Mutating an antibody Fv against an XRE family transcriptional regulator

The starting design is an antibody Fv, a pair of heavy and light variable domains, that sits against a largely helical patch of an XRE family transcriptional regulator.

Target sequence: MANKSEITTYREEHDRMSLEEFGKLFTPPVDKSTVMRWERGNITPRRAIEIEAVTGIKRHALLPEFFGISEAAE

Starting design: VH: QVQLVQSGAEVKKPGASVKVSCKASGYTFIGSVIHWVRQAPGQGLEWMGRIFIIVDIPKYAPRLQDRVTMTRDTSTSTVYMELSSLRSEDTAVYYCARESEDSLAYWGQGTTVTVSS VL: DVVMTQSPLSLPVTLGQPASISCKSSQSLVKFSRRIYDNWFQQRPGQSPRRLIYELSKRDSGVPDRFSGSGSGTDFTLKISRVEAEDVGVYYCMQEVGPLSTFGQGTRLEIK

Predicted starting complex, target first:
Amino acid sequence: MANKSEITTYREEHDRMSLEEFGKLFTPPVDKSTVMRWERGNITPRRAIEIEAVTGIKRHALLPEFFGISEAAE
Amino acid sequence: QVQLVQSGAEVKKPGASVKVSCKASGYTFIGSVIHWVRQAPGQGLEWMGRIFIIVDIPKYAPRLQDRVTMTRDTSTSTVYMELSSLRSEDTAVYYCARESEDSLAYWGQGTTVTVSS
Amino acid sequence: DVVMTQSPLSLPVTLGQPASISCKSSQSLVKFSRRIYDNWFQQRPGQSPRRLIYELSKRDSGVPDRFSGSGSGTDFTLKISRVEAEDVGVYYCMQEVGPLSTFGQGTRLEIK
């Protein structure tokens, strides 16, 4: 099965929010091409945390190879 | 050990502001998410909001968003919650809590704020 | 927003008997790779809340195995297999499925 981004799922659940509308949730706004890259999995760890803070999409769902392995410092 | 130590009790008049601190120790502060939860006397828990420390991005409960501000000071590992335009209904115990495993794993001791004329 | 509704709000039990607390959410708590974001907290008299259960059924460290959580997307249950005197307090369910969290009203457990 194709890997569907949690960002894509979020947009579908919020009245089919466009890439551009999703980018406007951020300060400063993020352009749609960057959001498209995020949907393809091109997300830095800091950006994944920012997306979680803004949308509630869990960072370990956005970047499991980085956050799904270690929060061991807790 | 993870610890969250809050500032002491406050007595305020209606219309004033209160700022409660929550000092964290025993873990890596910068990567944490801190929530604030309050409890009026004899009442249940009310979620107020949370702040992501590394990105300095808060999110507030809609009922409180006009009056609440959450900030942090990474040099002292401290989070602050400020509530303005206080009313008698804001009398409560205010808790900070640290997120772990997507849930509120560690709780402060609570700070009693009393708003009376 | 997601509303969490608990029942019963008051739960008198006899020592050693089982107890069951229900929580219903107004929306599914199944999100993000099929995880279920229902949590349970205990608040003993005069104390801060304590996490008992996270992610539907995972017990927090130090929580006795007589506590268990279960449920489905909108209907959740906390069970205590044998109530002990130290279990007196108020129990809250909580959701953290989106950017805004909410608590249930609480269930006060007392020994009759």
């Amino acid at each position: 099965m194709a890997n569907k981004s949690e960002i894509t799922t979020y947009r579908e659940e919020h009245d089919r929010m466009s890439l551009e509308e999703f980018g406007k949730l951020f300060t400063p706004p993020v352009d749609k091409s960057t959001v498209m890259r995020w949907e393809r999995g091109n997300i830095t760890p800091r950006r994944a945390i920012e997306i979680e803070a803004v949308t509630g999409i869990k960072r370990h769902a956005l970047l499991p190879e980085f956050f799904g392995i270690s929060e061991a410092a807790e | 050990q993870v610890q969250l130590v809050q500032s002491g009790a406050e007595v305020k008049k209606p219309g004033a502001s209160v700022k409660v601190s929550c000092k964290a120790s025993g873990y890596t502060f910068i990567g944490s998410v801190i929530h604030w939860v309050r409890q009026a006397p004899g009442q249940g828990l009310e979620w107020m909001g949370r702040i992501f420390i590394i990105v300095d991005i808060p999110k507030y409960a809609p009922r409180l968003q006009d009056r609440v501000t959450m900030t942090r000071d990474t040099s002292t590992s401290t989070v602050y919650m400020e509530l303005s335009s206080l009313r008698s209904e804001d009398t409560a115990v205010y808790y900070c809590a640290r997120e772990s495993e997507d849930s509120l794993a560690y709780w402060g001791q609570g700070t009693t704020v009393t708003v009376s004329s | 927003d997601v509303v969490m509704t608990q029942s019963p709000l008051s739960l008198p039990v006899t020592l050693g008997q089982p107890a069951s607390i229900s929580c219903k959410s107004s929306q599914s708590l199944v999100k993000f790779s099929r995880r279920i974001y229902d949590n349970w907290f205990q608040q003993r008299p005069g104390q801060s809340p304590r996490r008992l259960i996270y992610e539907l059924s995972k017990r927090d460290s130090g929580v006795p195995d007589r506590f268990s959580g279960s449920g489905s997307g909108t209907d959740f249950t906390l069970k205590i297999s044998r109530v002990e005197a130290e279990d007196v307090g108020v129990y809250y369910c909580m959701q953290e499925v989106g950017p805004l969290s909410t608590f249930g009203q609480g269930t006060r457990l007392e020994i009759k």

Every structure and binding outcome here is computed, with no laboratory measurement behind it. Antibody residues carry H: or L: for the heavy or light chain and are numbered sequentially along each. Target residues have no prefix, so H60 is a target histidine.

The CDR-H2 loop lays H:F52, H:I54, H:V55 and H:I57 along the target helix bearing I49, A53 and V54, while H:R50 and H:K59 hydrogen-bond to its backbone. CDR-H3 lies near E52, K58 and H60. The light chain covers the stretch from T55 to A61 and reaches E6 and E13. Each mutant is built on the running best, initially this design, and compared with it.

1. Q: H:F52 rests against I49, E52 and A53. Should we expect H:F52R to leave binding intact, or change it? A: Change it, much for the worse, by prediction. The mutant has no reliable modelled pose, so its contacts are unknown. A charged, flexible arginine is probably a poor substitute for a ring on this mostly nonpolar patch.

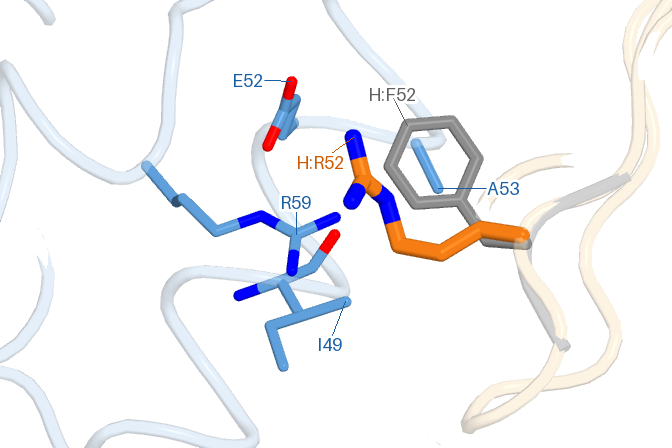
H:F52R overlaid on the earlier pose, with the old side chain gray, the new one orange, and target residues I49, E52, A53 and R59 blue. Throughout, dashed lines are the polar contacts of just the one model drawn; the text goes by what most predictions agree on, which may be fewer bonds.

2. Q: H:R50 touches A53 and hydrogen-bonds to its backbone, beside the patch under H:F52. What happens to binding with H:R50Y plus H:F52R? A: It is predicted to fall sharply. Again the antibody cannot be placed with confidence. H:F52R does that alone, so we learn little about the tyrosine.

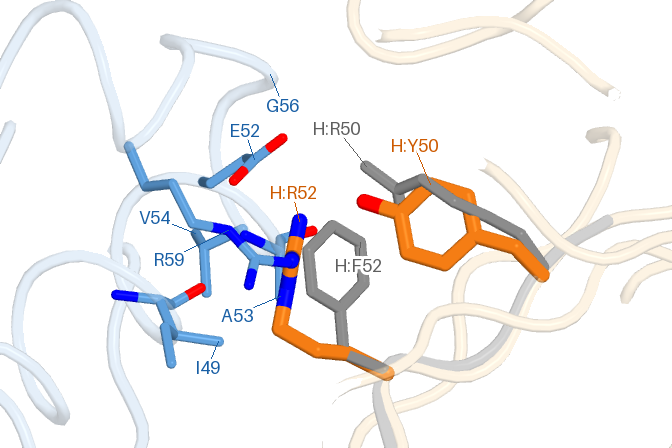
H:R50Y and H:F52R overlaid on the earlier pose, near target I49, E52, A53 and V54.

3. Q: H:G31 grazes R59, while H:D102 in CDR-H3 touches K58, hydrogen-bonds to H60 and lies near the acidic E52. Does H:G31D with H:D102Y weaken or strengthen binding? A: It strengthens predicted binding, and both mutations enter the running best. H:Y102 lies against K58 and H60 and still hydrogen-bonds to H60, while H:D31 makes no lasting contact. Trading charge repulsion for aromatic packing is a plausible reason, though neither mutation is tested alone.

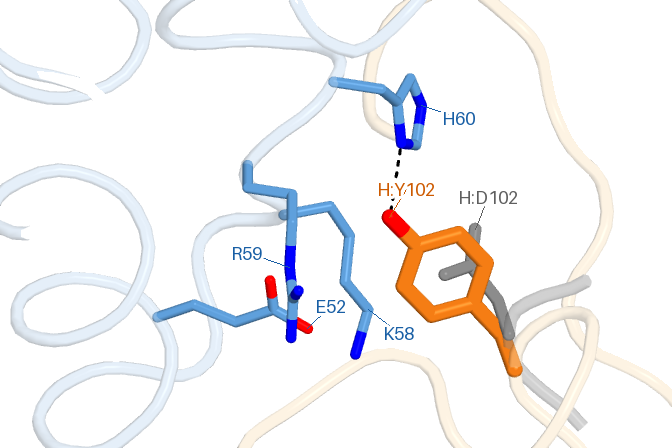
H:D102Y with target E52, K58, R59 and H60.

4. Q: H:E101 in CDR-H3 sits near another negative charge, E71. What would you expect H:E101Q to do to binding, if anything? A: Probably nothing, as the prediction is about level, and the glutamate stays. The glutamine only brushes E71, suggesting that any repulsion here matters little.

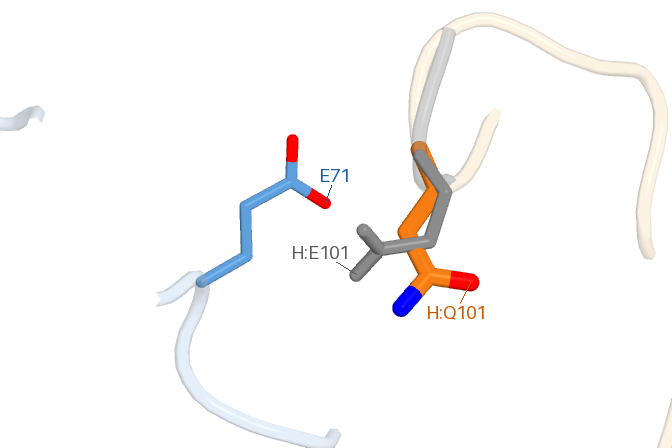
H:E101Q with target E71.

5. Q: L:R35 in CDR-L1 leans on H60. Does L:R35W represent an improvement in binding? A: No, a predicted regression. The tryptophan touches H60 and I69, and L:G98 gains a backbone hydrogen bond to K58. These added contacts do not explain the decline.

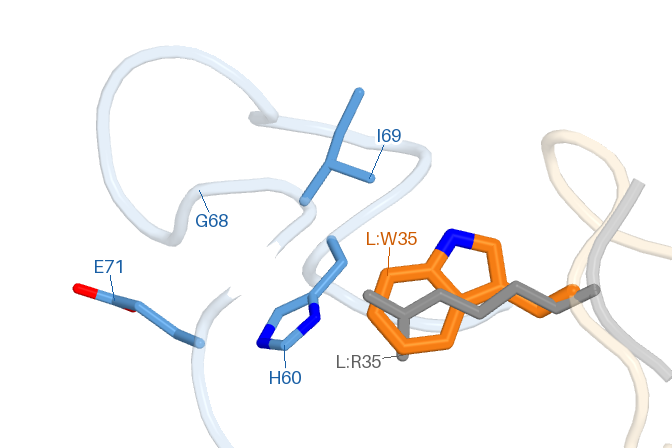
L:R35W with target H60, G68, I69 and E71.

6. Q: L:E96 in CDR-L3 hydrogen-bonds to K58 through its own backbone. Should we expect L:E96N to leave binding intact, or change it? A: The predicted change is for the better, and L:N96 joins the running best. The backbone bond persists, and H:K59 now also nestles against V54. Removing a charge may help the loops settle, but the local contacts offer no clear explanation.

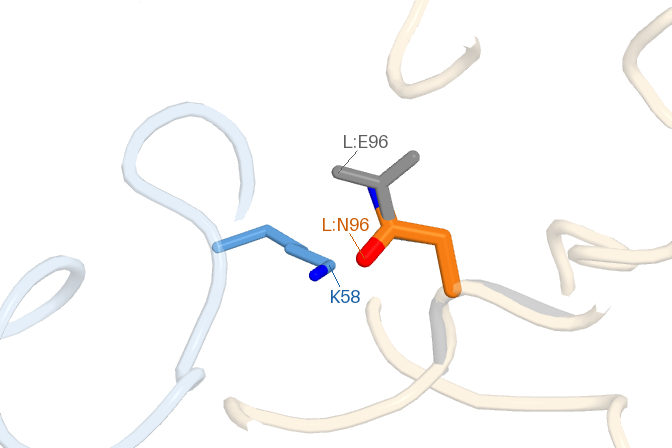
L:E96N with target K58.

7. Q: L:Y37 in CDR-L1 presses against K58, and L:P99 in CDR-L3 against T55 and G56. What happens to binding with L:Y37R plus L:P99A? A: It is expected to drop steeply. No dependable pose emerges. Arginine may repel K58, and alanine may lose proline's fit and stiffness, but the two effects cannot be separated.

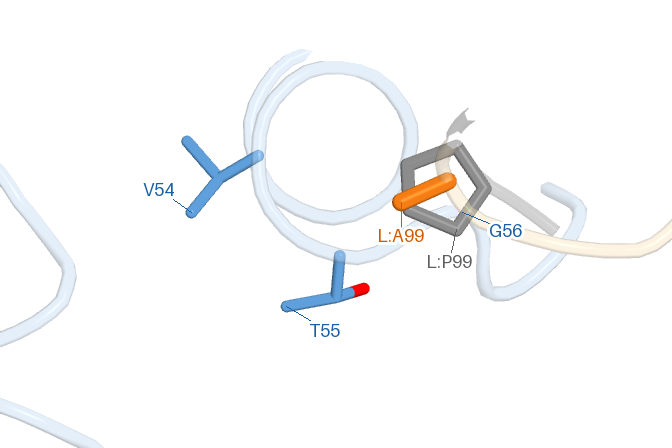
L:P99A overlaid on the earlier pose, near target V54, T55 and G56.

8. Q: With L:N96 in place, H:E101 only skims E71. Does H:E101Q weaken or strengthen binding in this background? A: Neither; predicted binding is steady, and the mutation is not kept. The glutamine has no consistent target contact, which fits a peripheral position.

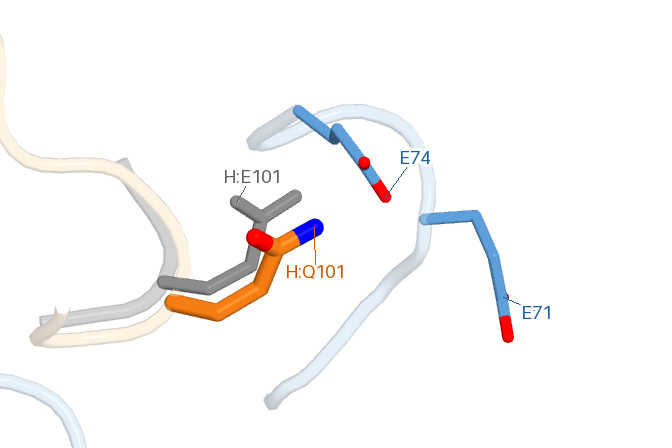
H:E101Q with target E71 and E74.

9. Q: H:S100 in CDR-H3 makes glancing contact with E71. What would you expect H:S100R to do to binding? A: Probably nothing, according to the prediction, so the serine stays. The arginine hydrogen-bonds to the backbone of A72 and rests against E74, forming a salt bridge. Both lie at the end of the target chain, where mobility and exposure to water may make such bonds worth little.

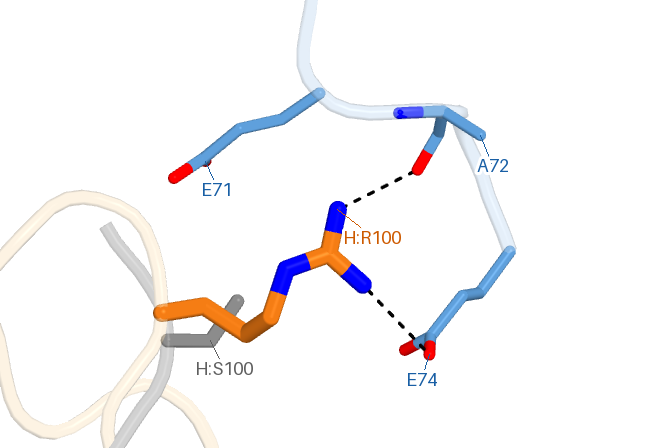
H:S100R with target E71, A72 and E74.

10. Q: H:Y102 contacts K58 and H60, hydrogen-bonding to the latter, while L:R35 now just grazes H60 and G68. Is H:Y102G with L:R35W an improvement? A: No, a large regression in predicted binding. The glycine has no lasting contact, though the tryptophan hydrogen-bonds to H60 and touches H60, A61 and I69. L:R35W alone costs less in mutant 5, on an earlier background, so losing the tyrosine probably adds to the damage.

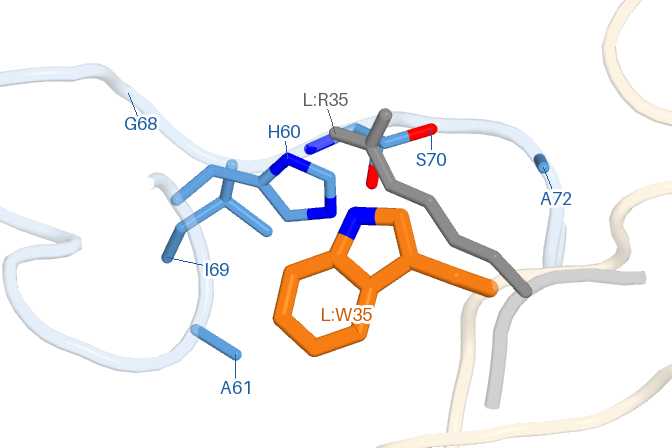
L:R35W with target H60, A61, G68 and I69.

11. Q: H:R50 and H:K59 touch A53 and V54 respectively, each hydrogen-bonding to its partner's backbone. Should we expect H:R50V with H:K59I to leave binding intact, or change it? A: Change it, with far weaker binding predicted. The valine loses contact, and the isoleucine merely touches A53. H:I57 lets go of E50 and V54, and the salt bridge from L:K31 to E13 breaks. New contacts with R59, a salt bridge from H:E99 and packing from H:Y102, do not compensate. A likely cause is that hydrocarbon side chains cannot donate hydrogen bonds to the carbonyls exposed near a helix end.

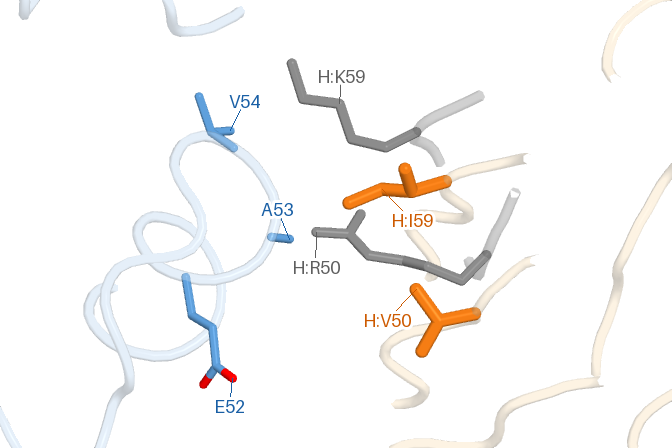
H:R50V and H:K59I with target E52, A53 and V54.

12. Q: H:L104 in CDR-H3 has no regular target contact, and L:N96 makes its backbone bond to K58. What happens to binding with H:L104M plus L:N96E? A: It is predicted to go down. The methionine stays off the target and the K58 bond survives, but H:K59 loses its packing against V54. This mirrors mutant 6 and points to the returning glutamate, although the methionine could contribute.

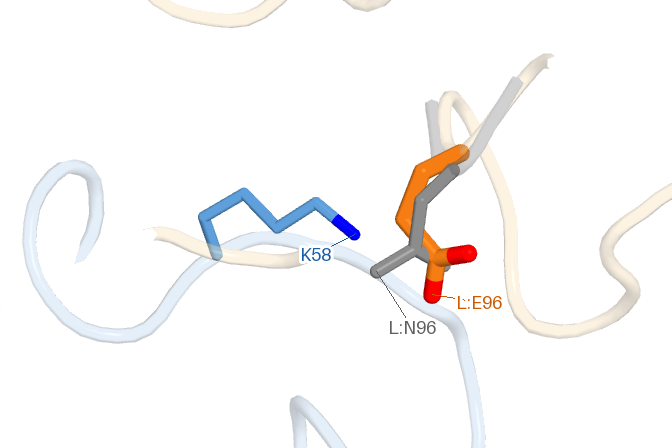
L:N96E with target K58.

13. Q: In CDR-H3, H:E101 skims E71 and H:A105 makes no lasting contact. Does H:E101N with H:A105L weaken or strengthen binding? A: Neither; computed binding holds steady, and the running best is unchanged. The asparagine brushes S70 and E71, and the leucine finds no partner. Both seem to lie outside the core of the interface.

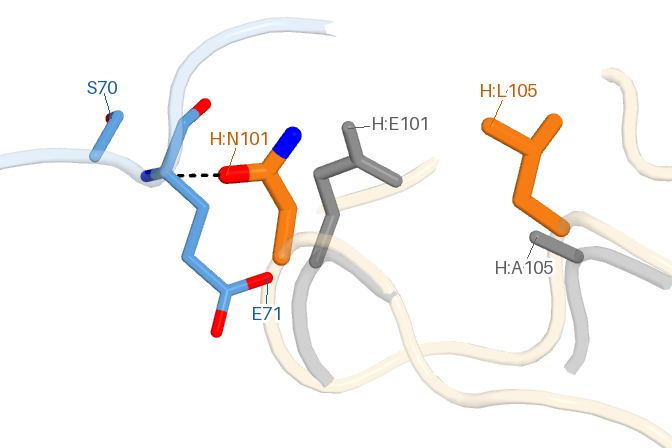
H:E101N and H:A105L with target S70 and E71.

14. Q: H:V33 in CDR-H1 grazes R59, while H:K59 touches V54 and bonds to its backbone. What would you expect H:V33A with H:K59S to do to binding? A: Probably weaken it greatly, the prediction says. The alanine has no stable contact, and the serine bonds to the backbone of A53. H:R50 loses its hold on A53, and H:F52 comes off I49. The short serine may shift CDR-H2 along the helix, while the smaller alanine may remove support nearby.

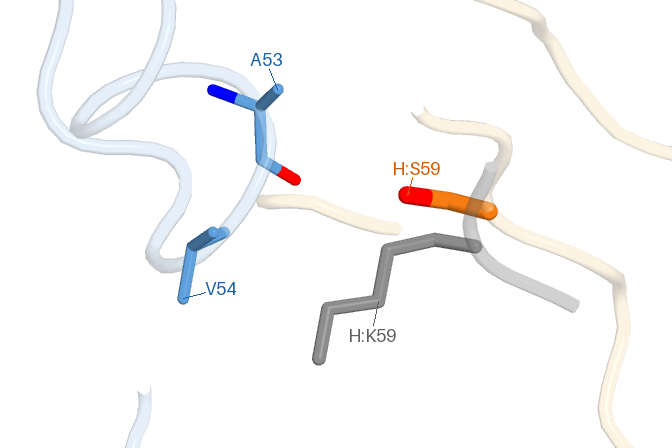
H:K59S with target A53 and V54.

15. Q: H:R50 holds A53, and H:F52 covers I49, E52 and A53. Does H:R50F with H:F52V represent an improvement? A: No, a severe predicted regression. There is no trustworthy pose to inspect. Phenylalanine cannot supply arginine's hydrogen bond and valine covers less surface than a ring, so either change could be responsible.

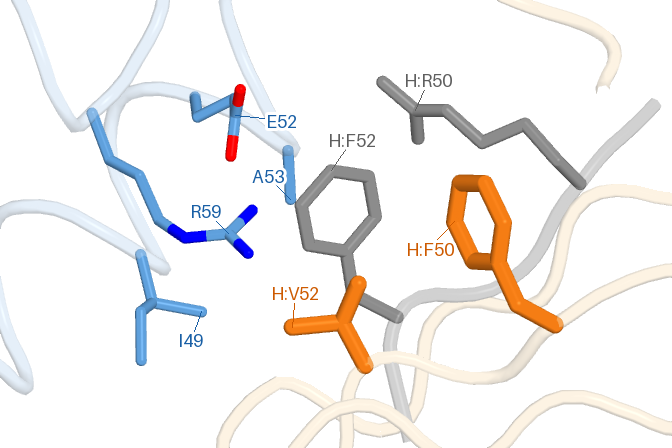
H:R50F and H:F52V overlaid on the earlier pose, near target I49, E52, A53 and R59.

16. Q: H:T28 in CDR-H1 just reaches E74, and H:I57 lies across E50, A53 and V54. Should we expect H:T28Y with H:I57H to leave binding intact, or change it? A: Change it, for the worse, by prediction. The tyrosine makes no lasting contact, and the histidine keeps A53 and V54 but loses E50. A polar ring may fit this helix face less well than isoleucine, though the pair leaves that unproven.

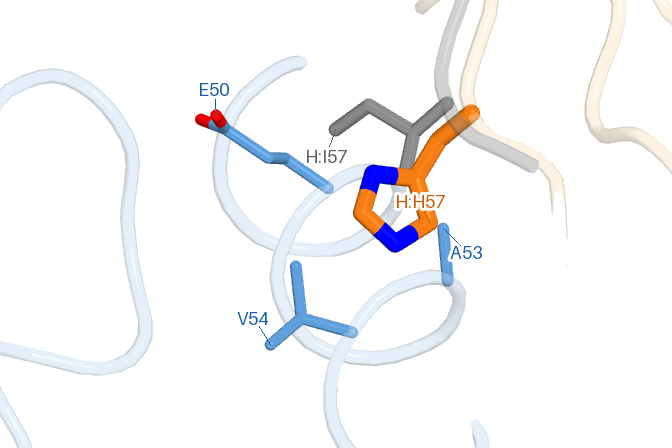
H:I57H with target E50, A53 and V54.

17. Q: H:F52 sits on I49, E52 and A53, and H:K59 holds V54. What happens to binding with H:F52Y plus H:K59S? A: It is expected to go down. The tyrosine gains a hydrogen bond to E52 but leaves I49, and H:I57 slips off V54. As in mutant 14, the serine bonds to the backbone of A53 while H:R50 loses it, suggesting that the serine displaces the arginine. The tyrosine's own effect remains unclear.

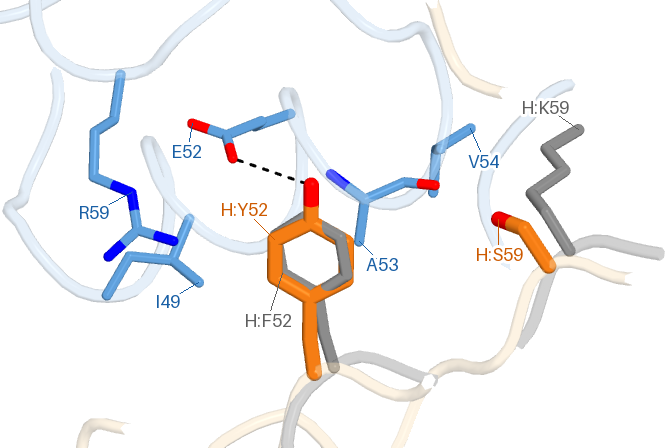
H:F52Y and H:K59S with target I49, E52, A53 and V54.

The overall best is mutant 6, which carries H:G31D, H:D102Y and L:E96N. It has a confidently modelled interface and is predicted to bind far better than the start.

Final design: VH: QVQLVQSGAEVKKPGASVKVSCKASGYTFIDSVIHWVRQAPGQGLEWMGRIFIIVDIPKYAPRLQDRVTMTRDTSTSTVYMELSSLRSEDTAVYYCARESEYSLAYWGQGTTVTVSS VL: DVVMTQSPLSLPVTLGQPASISCKSSQSLVKFSRRIYDNWFQQRPGQSPRRLIYELSKRDSGVPDRFSGSGSGTDFTLKISRVEAEDVGVYYCMQNVGPLSTFGQGTRLEIK

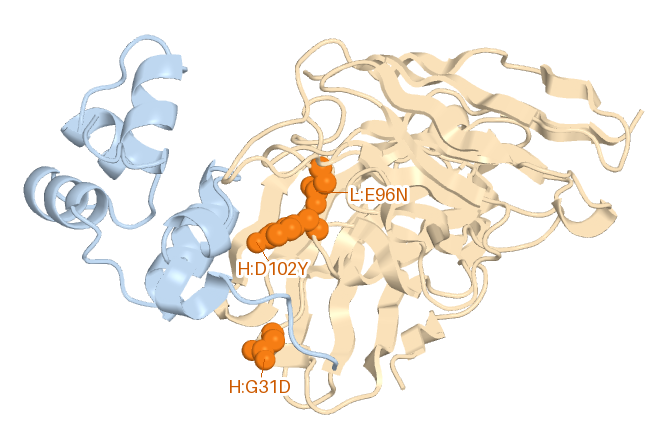
The whole final complex, with the target pale blue, the antibody pale orange and the side chains that differ from the start as orange spheres.

Against this target, the predictions favor a nonpolar surface over the helix from I49 to V54, with an aromatic ring at H:52 and a branched aliphatic side chain at H:57. They also favor long hydrogen-bond donors at H:50 and H:59, here arginine and lysine, to reach the backbone of A53 and V54. Around K58 and H60 the preference is for tyrosine at H:102 and asparagine over glutamate at L:96, with L:Y37 kept against K58 and L:P99 against T55 and G56. Much of this rests on paired mutations, so individual contributions are uncertain.

The predictions argue against arginine at H:52, tryptophan at L:35, and combinations that strip the ring from H:102 or put short or nonpolar side chains at H:50 and H:59. Extra contacts with the target's tail, from E71 to E74, bring no clear gain in predicted binding.